# Designing an antibody Fv against an acyl carrier protein

A small helical surface that mixes hydrophobic and charged side chains poses a chemical problem: a binder must cover the nonpolar groups without cutting the charges off from water or a partner. Our example is an acyl carrier protein from Hyphomicrobiales. Every structure and binding outcome here is predicted from modeled complexes, not measured.

Target sequence: MQLYNIIGKVLGVDPATLSEDSNAQNTPKWDSLRHIEVVFAMESAFHVRFTMPEIASLRNLGDIRKLLLSKNVRLNEPENQRRVA

Starting Fv: VH: QVQLQESGPGLVKPSETLSLTCTVSGYSIEPFYDWGWIRQPPGKGLEWIGSIFYFPFPEYNPSLKTRVTISVDTSKNQFSLKLSSVTAADTAVYYCARADVIYNRETLRAYFRDAIWGQGTMVTVSS VL: QSALTQPPSASGSPGQSVTISCTGTSSDDEDFDYVSWYQQHPGKAPKLMIYEVSKRPSGVPDRFSGSKSGNTASLTVSGLQAEDEADYYCSSYADSHRWVFGGGTKLTVL

Numbering is sequential along each chain. H: and L: mark the binder's heavy and light chains, and unprefixed residues belong to the target. Each trial mutates the working design, meaning the best so far. The starting Fv has no reliably modeled binding position.

## Trial 1: H:F32I and H:F53Y

H:F32I puts a branched aliphatic group in CDR-H1, and H:F53Y adds a hydroxyl in CDR-H2. Neither phenylalanine has assignable contacts. Predicted binding moves downward. The variant's placement is also uncertain, so no contact explains the drop, and the starting Fv stays.

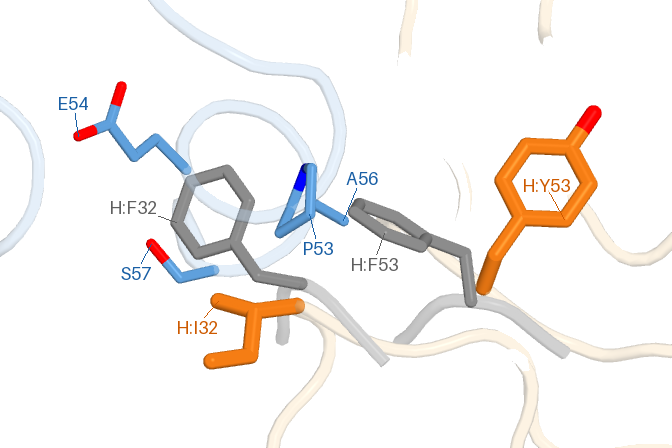
H:F32I and H:F53Y near P53, E54 and A56, with the old binder overlaid on the new pose; old side chains are gray, new ones orange and target residues blue. The close-ups each come from a single predicted structure, whose polar contacts are dashed; some don't hold up in repeat predictions, and the text doesn't count them.

## Trial 2: H:F57P and H:F112I

These mutations remove rings with no known partners from CDR-H2 and CDR-H3. Carrying both, the binder is predicted to interact more weakly than the working design. Proline also restricts the backbone, but with no settled complex we cannot assign a cause.

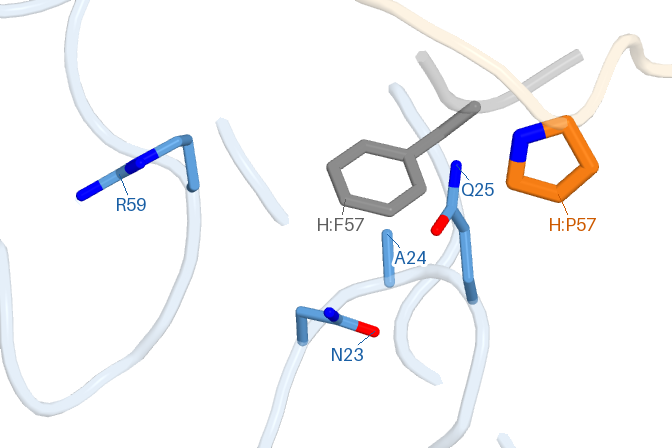
H:F57P near N23, A24, Q25 and R59.

## Trial 3: H:Y111F and L:S96N

H:Y111F removes a hydroxyl from CDR-H3, and L:S96N exchanges one for an amide in CDR-L3. The original contacts are unknown. The pair is expected to leave the binder holding the target less tightly. Its position remains unresolved, and neither mutation is kept.

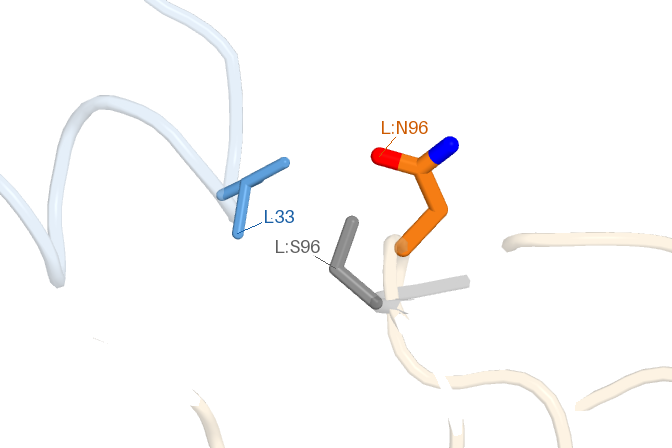
L:S96N near L33, with the old binder overlaid on the new pose.

## Trial 4: H:Y103S, H:R105K and H:L108M

Three CDR-H3 residues without established contacts change: a ring gives way to serine, one cation to another, and leucine to flexible methionine. Predicted affinity goes down. No dependable interface appears to tell us why, and the variant is dropped.

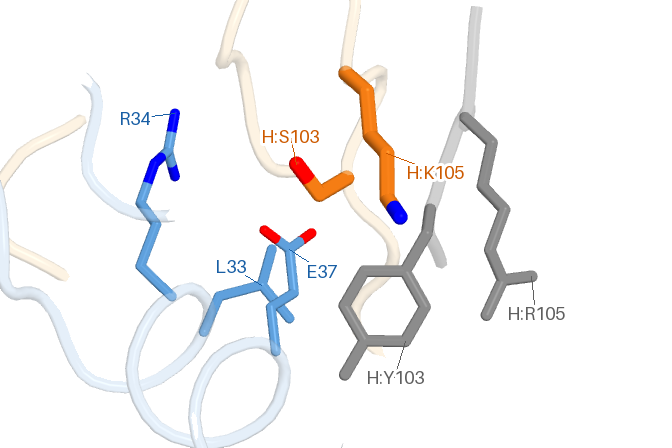
H:R105K and H:Y103S near L33, R34 and E37, with the old binder overlaid on the new pose.

## Trial 5: H:F32Y, H:F57Y and H:F112L

Across the heavy-chain loops, two phenylalanines gain hydroxyls and a third becomes aliphatic. None has a defined partner. Relative to the working design, the modeled association weakens. The binder still lacks a clear placement, leaving the loss unexplained.

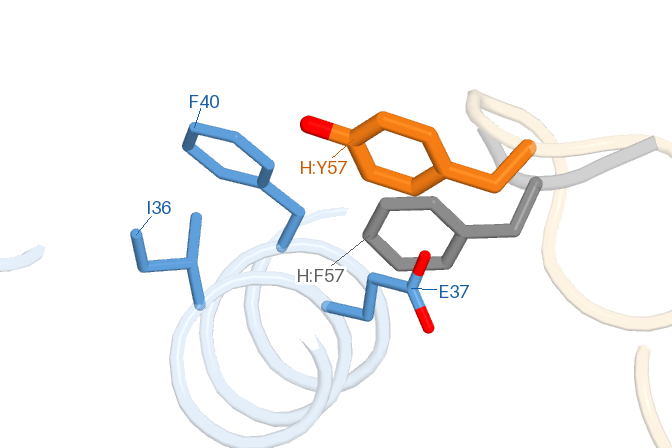
H:F57Y near I36, E37 and F40, with the old binder overlaid on the new pose.

## Trial 6: H:F32D, H:F53L and H:A110P

Again starting without known contacts, this trial adds a charge to CDR-H1, removes a ring from CDR-H2 and constrains CDR-H3. The predicted verdict is an impaired binder. Its geometry is too uncertain to implicate any one mutation.

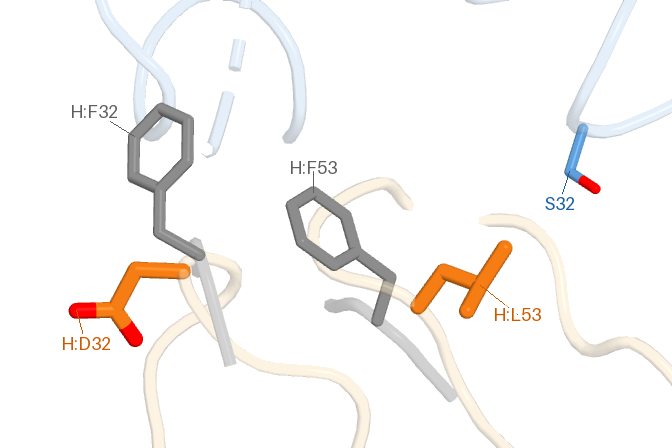
H:F32D and H:F53L near S32, with the old binder overlaid on the new pose.

## Trial 7: H:F53L, H:A110P and H:Y111N

Two of those mutations return, now with a small amide replacing a CDR-H3 tyrosine whose partners are likewise unknown. The computed direction of binding is downward. There are no trustworthy contacts to interpret, and the starting Fv remains the working design.

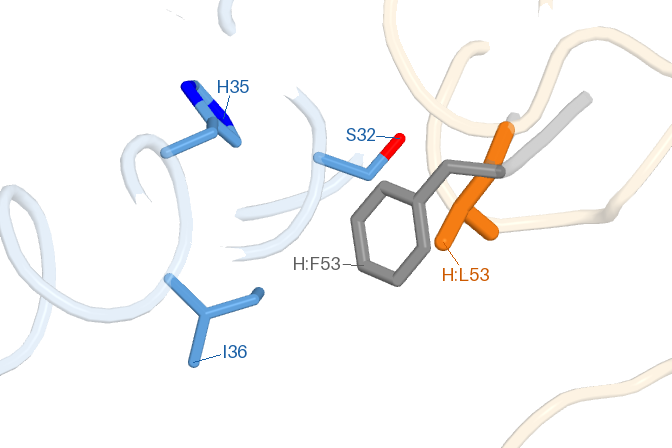
H:F53L near S32, H35 and I36.

## Trial 8: H:F32L and H:P56G

H:F32L keeps CDR-H1 hydrophobic with a smaller side chain, while H:P56G frees the CDR-H2 backbone. Neither original residue has assignable contacts. With this pair, the predicted interaction is stronger, and both mutations enter the working design.

A credible complex now emerges. H:L32 rests against M52, a natural hydrophobic pairing, while H:G56 makes no lasting contact. Leucine may fit better, or glycine may let its aromatic neighbors settle; the trial cannot separate these effects.

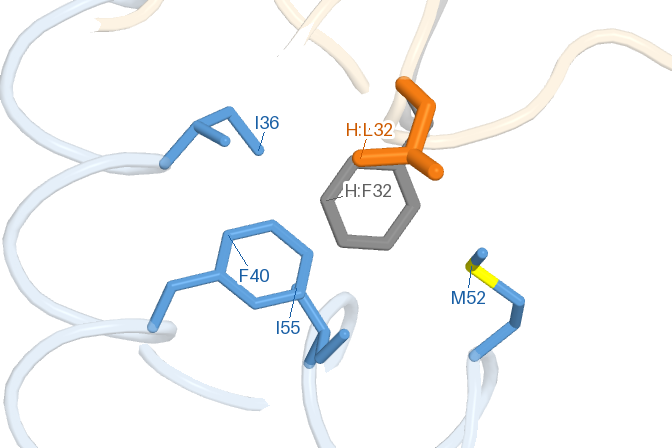
H:F32L near I36, F40, M52 and I55.

## Trial 9: H:Y54D and H:A110K

H:Y54 in CDR-H2 hydrogen-bonds to the backbone of L58. H:A110 in CDR-H3 lies against L33, I36 and E37, and its backbone hydrogen-bonds to E37. Making both residues charged is expected to loosen binding greatly.

The defined binding position disappears. Aspartate lacks tyrosine's reach, and lysine may be too large for alanine's niche; either could be responsible.

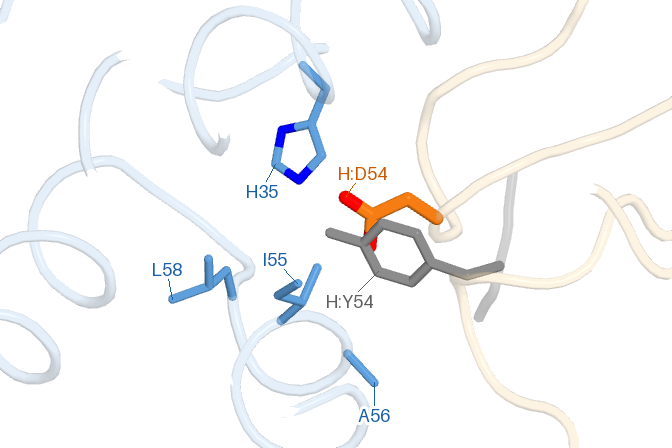
H:Y54D near H35, I55, A56 and L58.

## Trial 10: H:Y103N

H:Y103 in CDR-H3 covers E37 and F40, and here it alone changes, to asparagine. Predicted affinity falls sharply. The model no longer places the binder reliably, which suggests that a short amide cannot replace a broad ring against this helix.

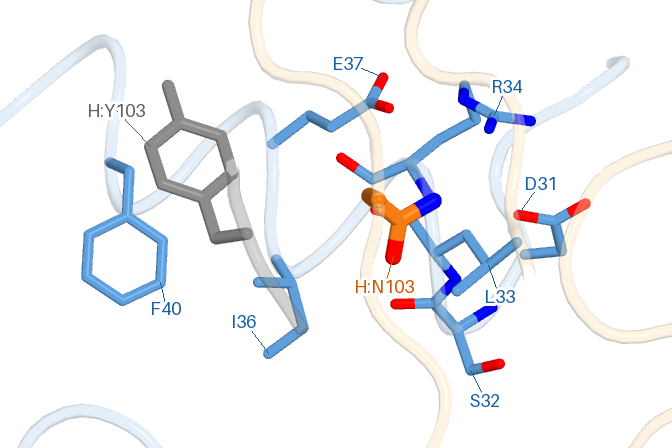
H:Y103N near E37, F40 and their neighbors, with the variant overlaid on the earlier design's pose.

## Trial 11: H:Y54L

This mutation puts a purely nonpolar side chain in place of the tyrosine bonded to the backbone of L58. The computed association weakens relative to the working design, and tyrosine stays. With the complex now uncertain, we can only infer that the hydroxyl, the ring or both matter; leucine, like aspartate, offers neither.

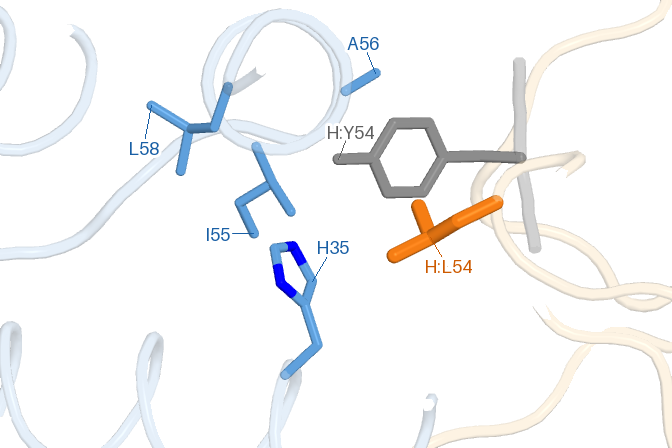
H:Y54L near H35, I55, A56 and L58.

## Trial 12: H:L108A

H:L108 in CDR-H3 only grazes E37, and alanine cuts it back to a methyl group. The prediction is an improved binder, which becomes the working design.

H:A108 still just brushes E37, while H:F55 gains packing against I55. Removing little-used bulk may let the loops seat differently, although the local contacts do not explain the gain.

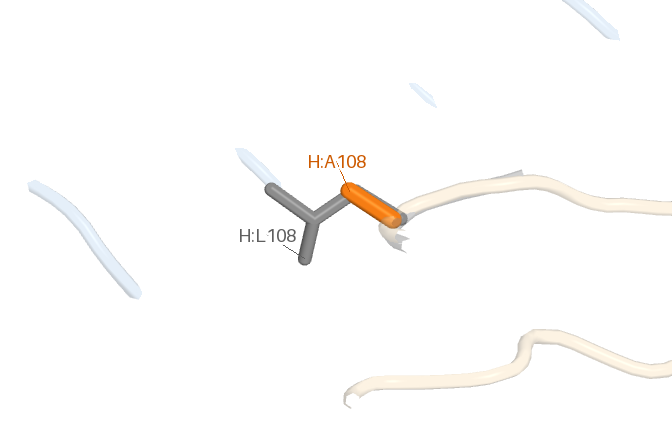
H:L108A, with no target residue close enough to be drawn.

## Trial 13: H:E30L and H:V101I

H:E30L removes a CDR-H1 charge that has no stable partner. H:V101I enlarges a CDR-H3 residue resting on I36. Predicted binding moves upward, and both mutations are carried forward.

H:I101 reaches L33 as well as I36, while H:L30 has no persistent contact. H:F57 picks up H35, and H:F55 leaves I55. Fuller hydrophobic packing is a plausible reason, but the lost charge may also contribute.

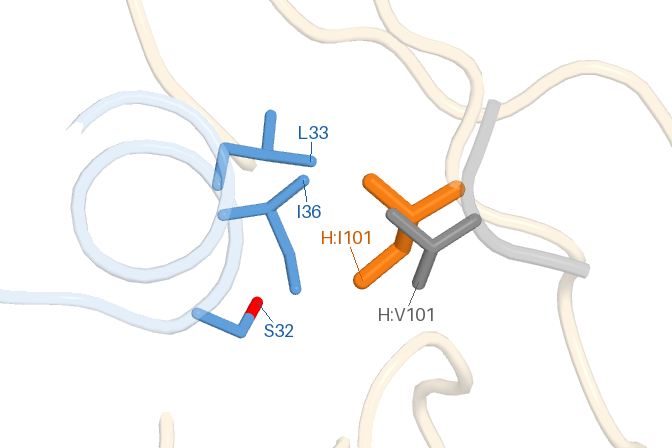
H:V101I near S32, L33 and I36.

## Trial 14: H:F53L and H:Y54L

In the working design, H:F53 lies across S32, H35 and I36, and H:Y54 meets A56. With leucine at both positions, the binder is predicted to interact far more weakly, so the rings stay.

No dependable complex remains. Flat rings probably cover this surface better than branched chains, but H:Y54L was already unfavorable alone, and the share due to H:F53L is unknown.

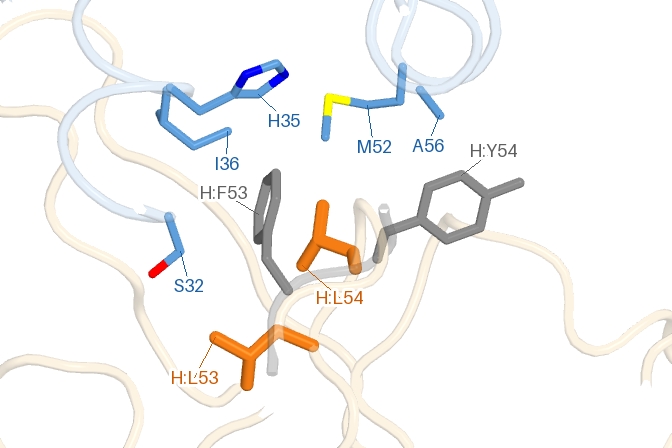
H:F53L and H:Y54L near S32, H35, I36, M52 and A56.

## Trial 15: H:D34N, H:F53D and L:S96L

H:D34N neutralizes a CDR-H1 residue that skims S32, and H:F53D replaces the ring on S32, H35 and I36. L:S96L enlarges a residue lightly touching L33 and R34. Together they are expected to leave binding much looser.

The binder loses its defined placement. A carboxylate against nonpolar I36 would be costly to strip of water, although the other mutations cannot be excluded.

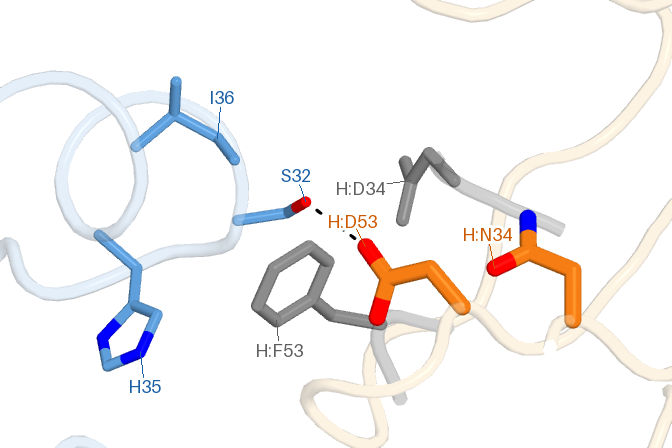
H:F53D and H:D34N near S32, H35 and I36.

## Trial 16: H:A110P

Proline alone now replaces the alanine that nestles against L33, I36 and E37 and bonds to E37 through its backbone. Predicted affinity drops steeply, and the binding position becomes uncertain.

Proline has no backbone NH to donate, so it probably forfeits that hydrogen bond. Like lysine earlier, it may also crowd a space suited to a methyl group.

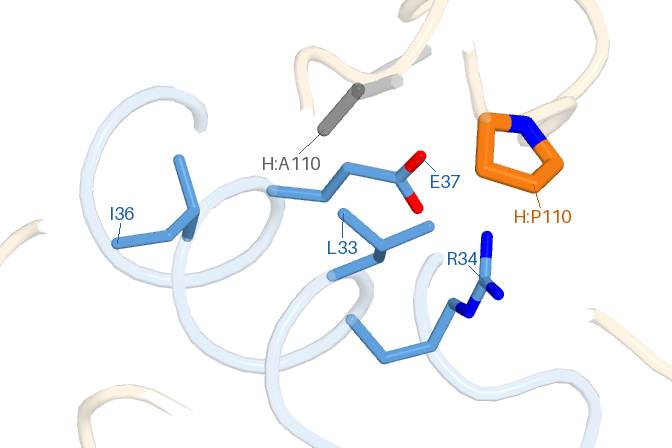
H:A110P near L33, R34, I36 and E37, with the variant overlaid on the earlier design's pose.

## Trial 17: H:T107K, L:A94L and L:H97A

H:T107 in CDR-H3 and L:A94 in CDR-L3 have no consistent contacts, whereas L:H97 packs against D31 and hydrogen-bonds to it. The three mutations strengthen the modeled association and join the working design.

L:A97 gives up the hydrogen bond but touches both D31 and L33. H:K107 and L:L94 remain without steady partners, and H:F57 shifts from H35 to Q25. The smaller alanine may allow a closer approach, though no single mutation can take the credit.

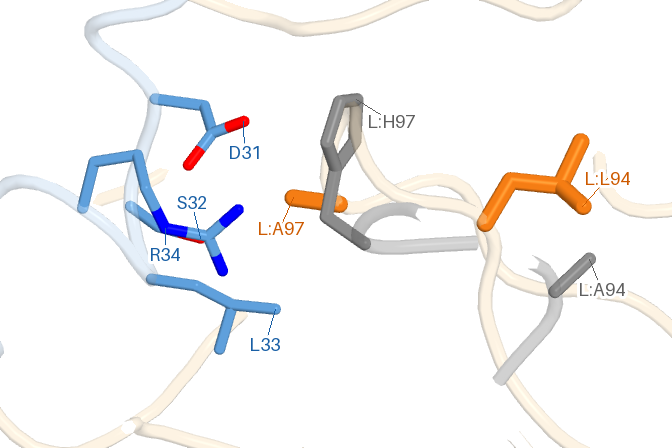
L:H97A and L:A94L near D31, S32, L33 and R34.

## Trial 18: H:L30V and H:E59D

Both mutations shorten a side chain at the rim: H:L30 now grazes M52, and H:E59 in CDR-H2 just reaches D31. The predicted verdict is a poorer binder, so neither is kept.

H:V30 loses its light contact, H:D59 sits close to the like charge of D31, and L:A97 leaves D31. Repulsion and lost packing may outweigh the gains, which are a salt bridge from L:R98 to D31 and hydrogen bonding and packing between L:Y93 and R34.

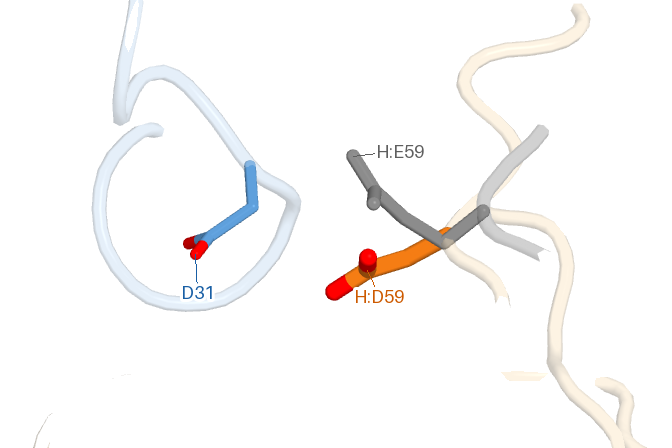
H:E59D near D31.

## What this target wants

The best design comes from trial 17 and carries H:E30L, H:F32L, H:P56G, H:V101I, H:T107K, H:L108A, L:A94L and L:H97A. It is predicted to bind far better than the starting Fv, with moderate confidence in the interface.

Final Fv: VH: QVQLQESGPGLVKPSETLSLTCTVSGYSILPLYDWGWIRQPPGKGLEWIGSIFYFGFPEYNPSLKTRVTISVDTSKNQFSLKLSSVTAADTAVYYCARADIIYNREKARAYFRDAIWGQGTMVTVSS VL: QSALTQPPSASGSPGQSVTISCTGTSSDDEDFDYVSWYQQHPGKAPKLMIYEVSKRPSGVPDRFSGSKSGNTASLTVSGLQAEDEADYYCSSYLDSARWVFGGGTKLTVL

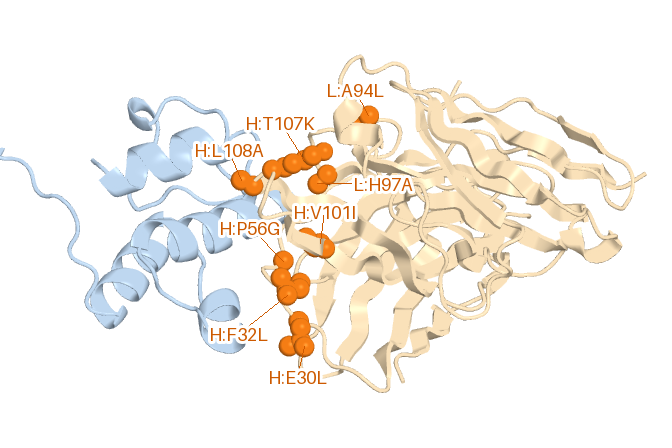
The whole final complex, with the target pale blue, the binder pale orange and side chains that differ from the start as orange spheres.

The predictions favor nonpolar cover for L33 and I36, supplied by H:I101, H:A110 and H:F53, with H:F112, L:Y93 and L:A97 also on L33. Aliphatic H:L32 bridges I36 and M52, while H:P31 meets M52, I55 and A56.

Aromatic side chains are favored at H:Y103, over E37 and F40, and at H:Y54, which in the final model hydrogen-bonds to H35 and the backbone of I55. The rings of H:F55 and H:F57 extend the interface to the loop at A24.

Among the charged target residues, E37 takes a salt bridge from H:R109 and a backbone hydrogen bond from H:A110, a position that appears to need a small residue with a free NH. R34 bonds to the backbone of L:D95. Like charges persist, with H:R105 near R49 and H:R109 near R34, and the trials do not isolate their cost.

The predictions argue most directly against proline at H:110, asparagine at H:103 and leucine at H:54. More tentatively, since the evidence comes from combined mutations, they disfavor losing the H:F53 ring, adding bulk or charge at H:110, and bringing an acid close to D31.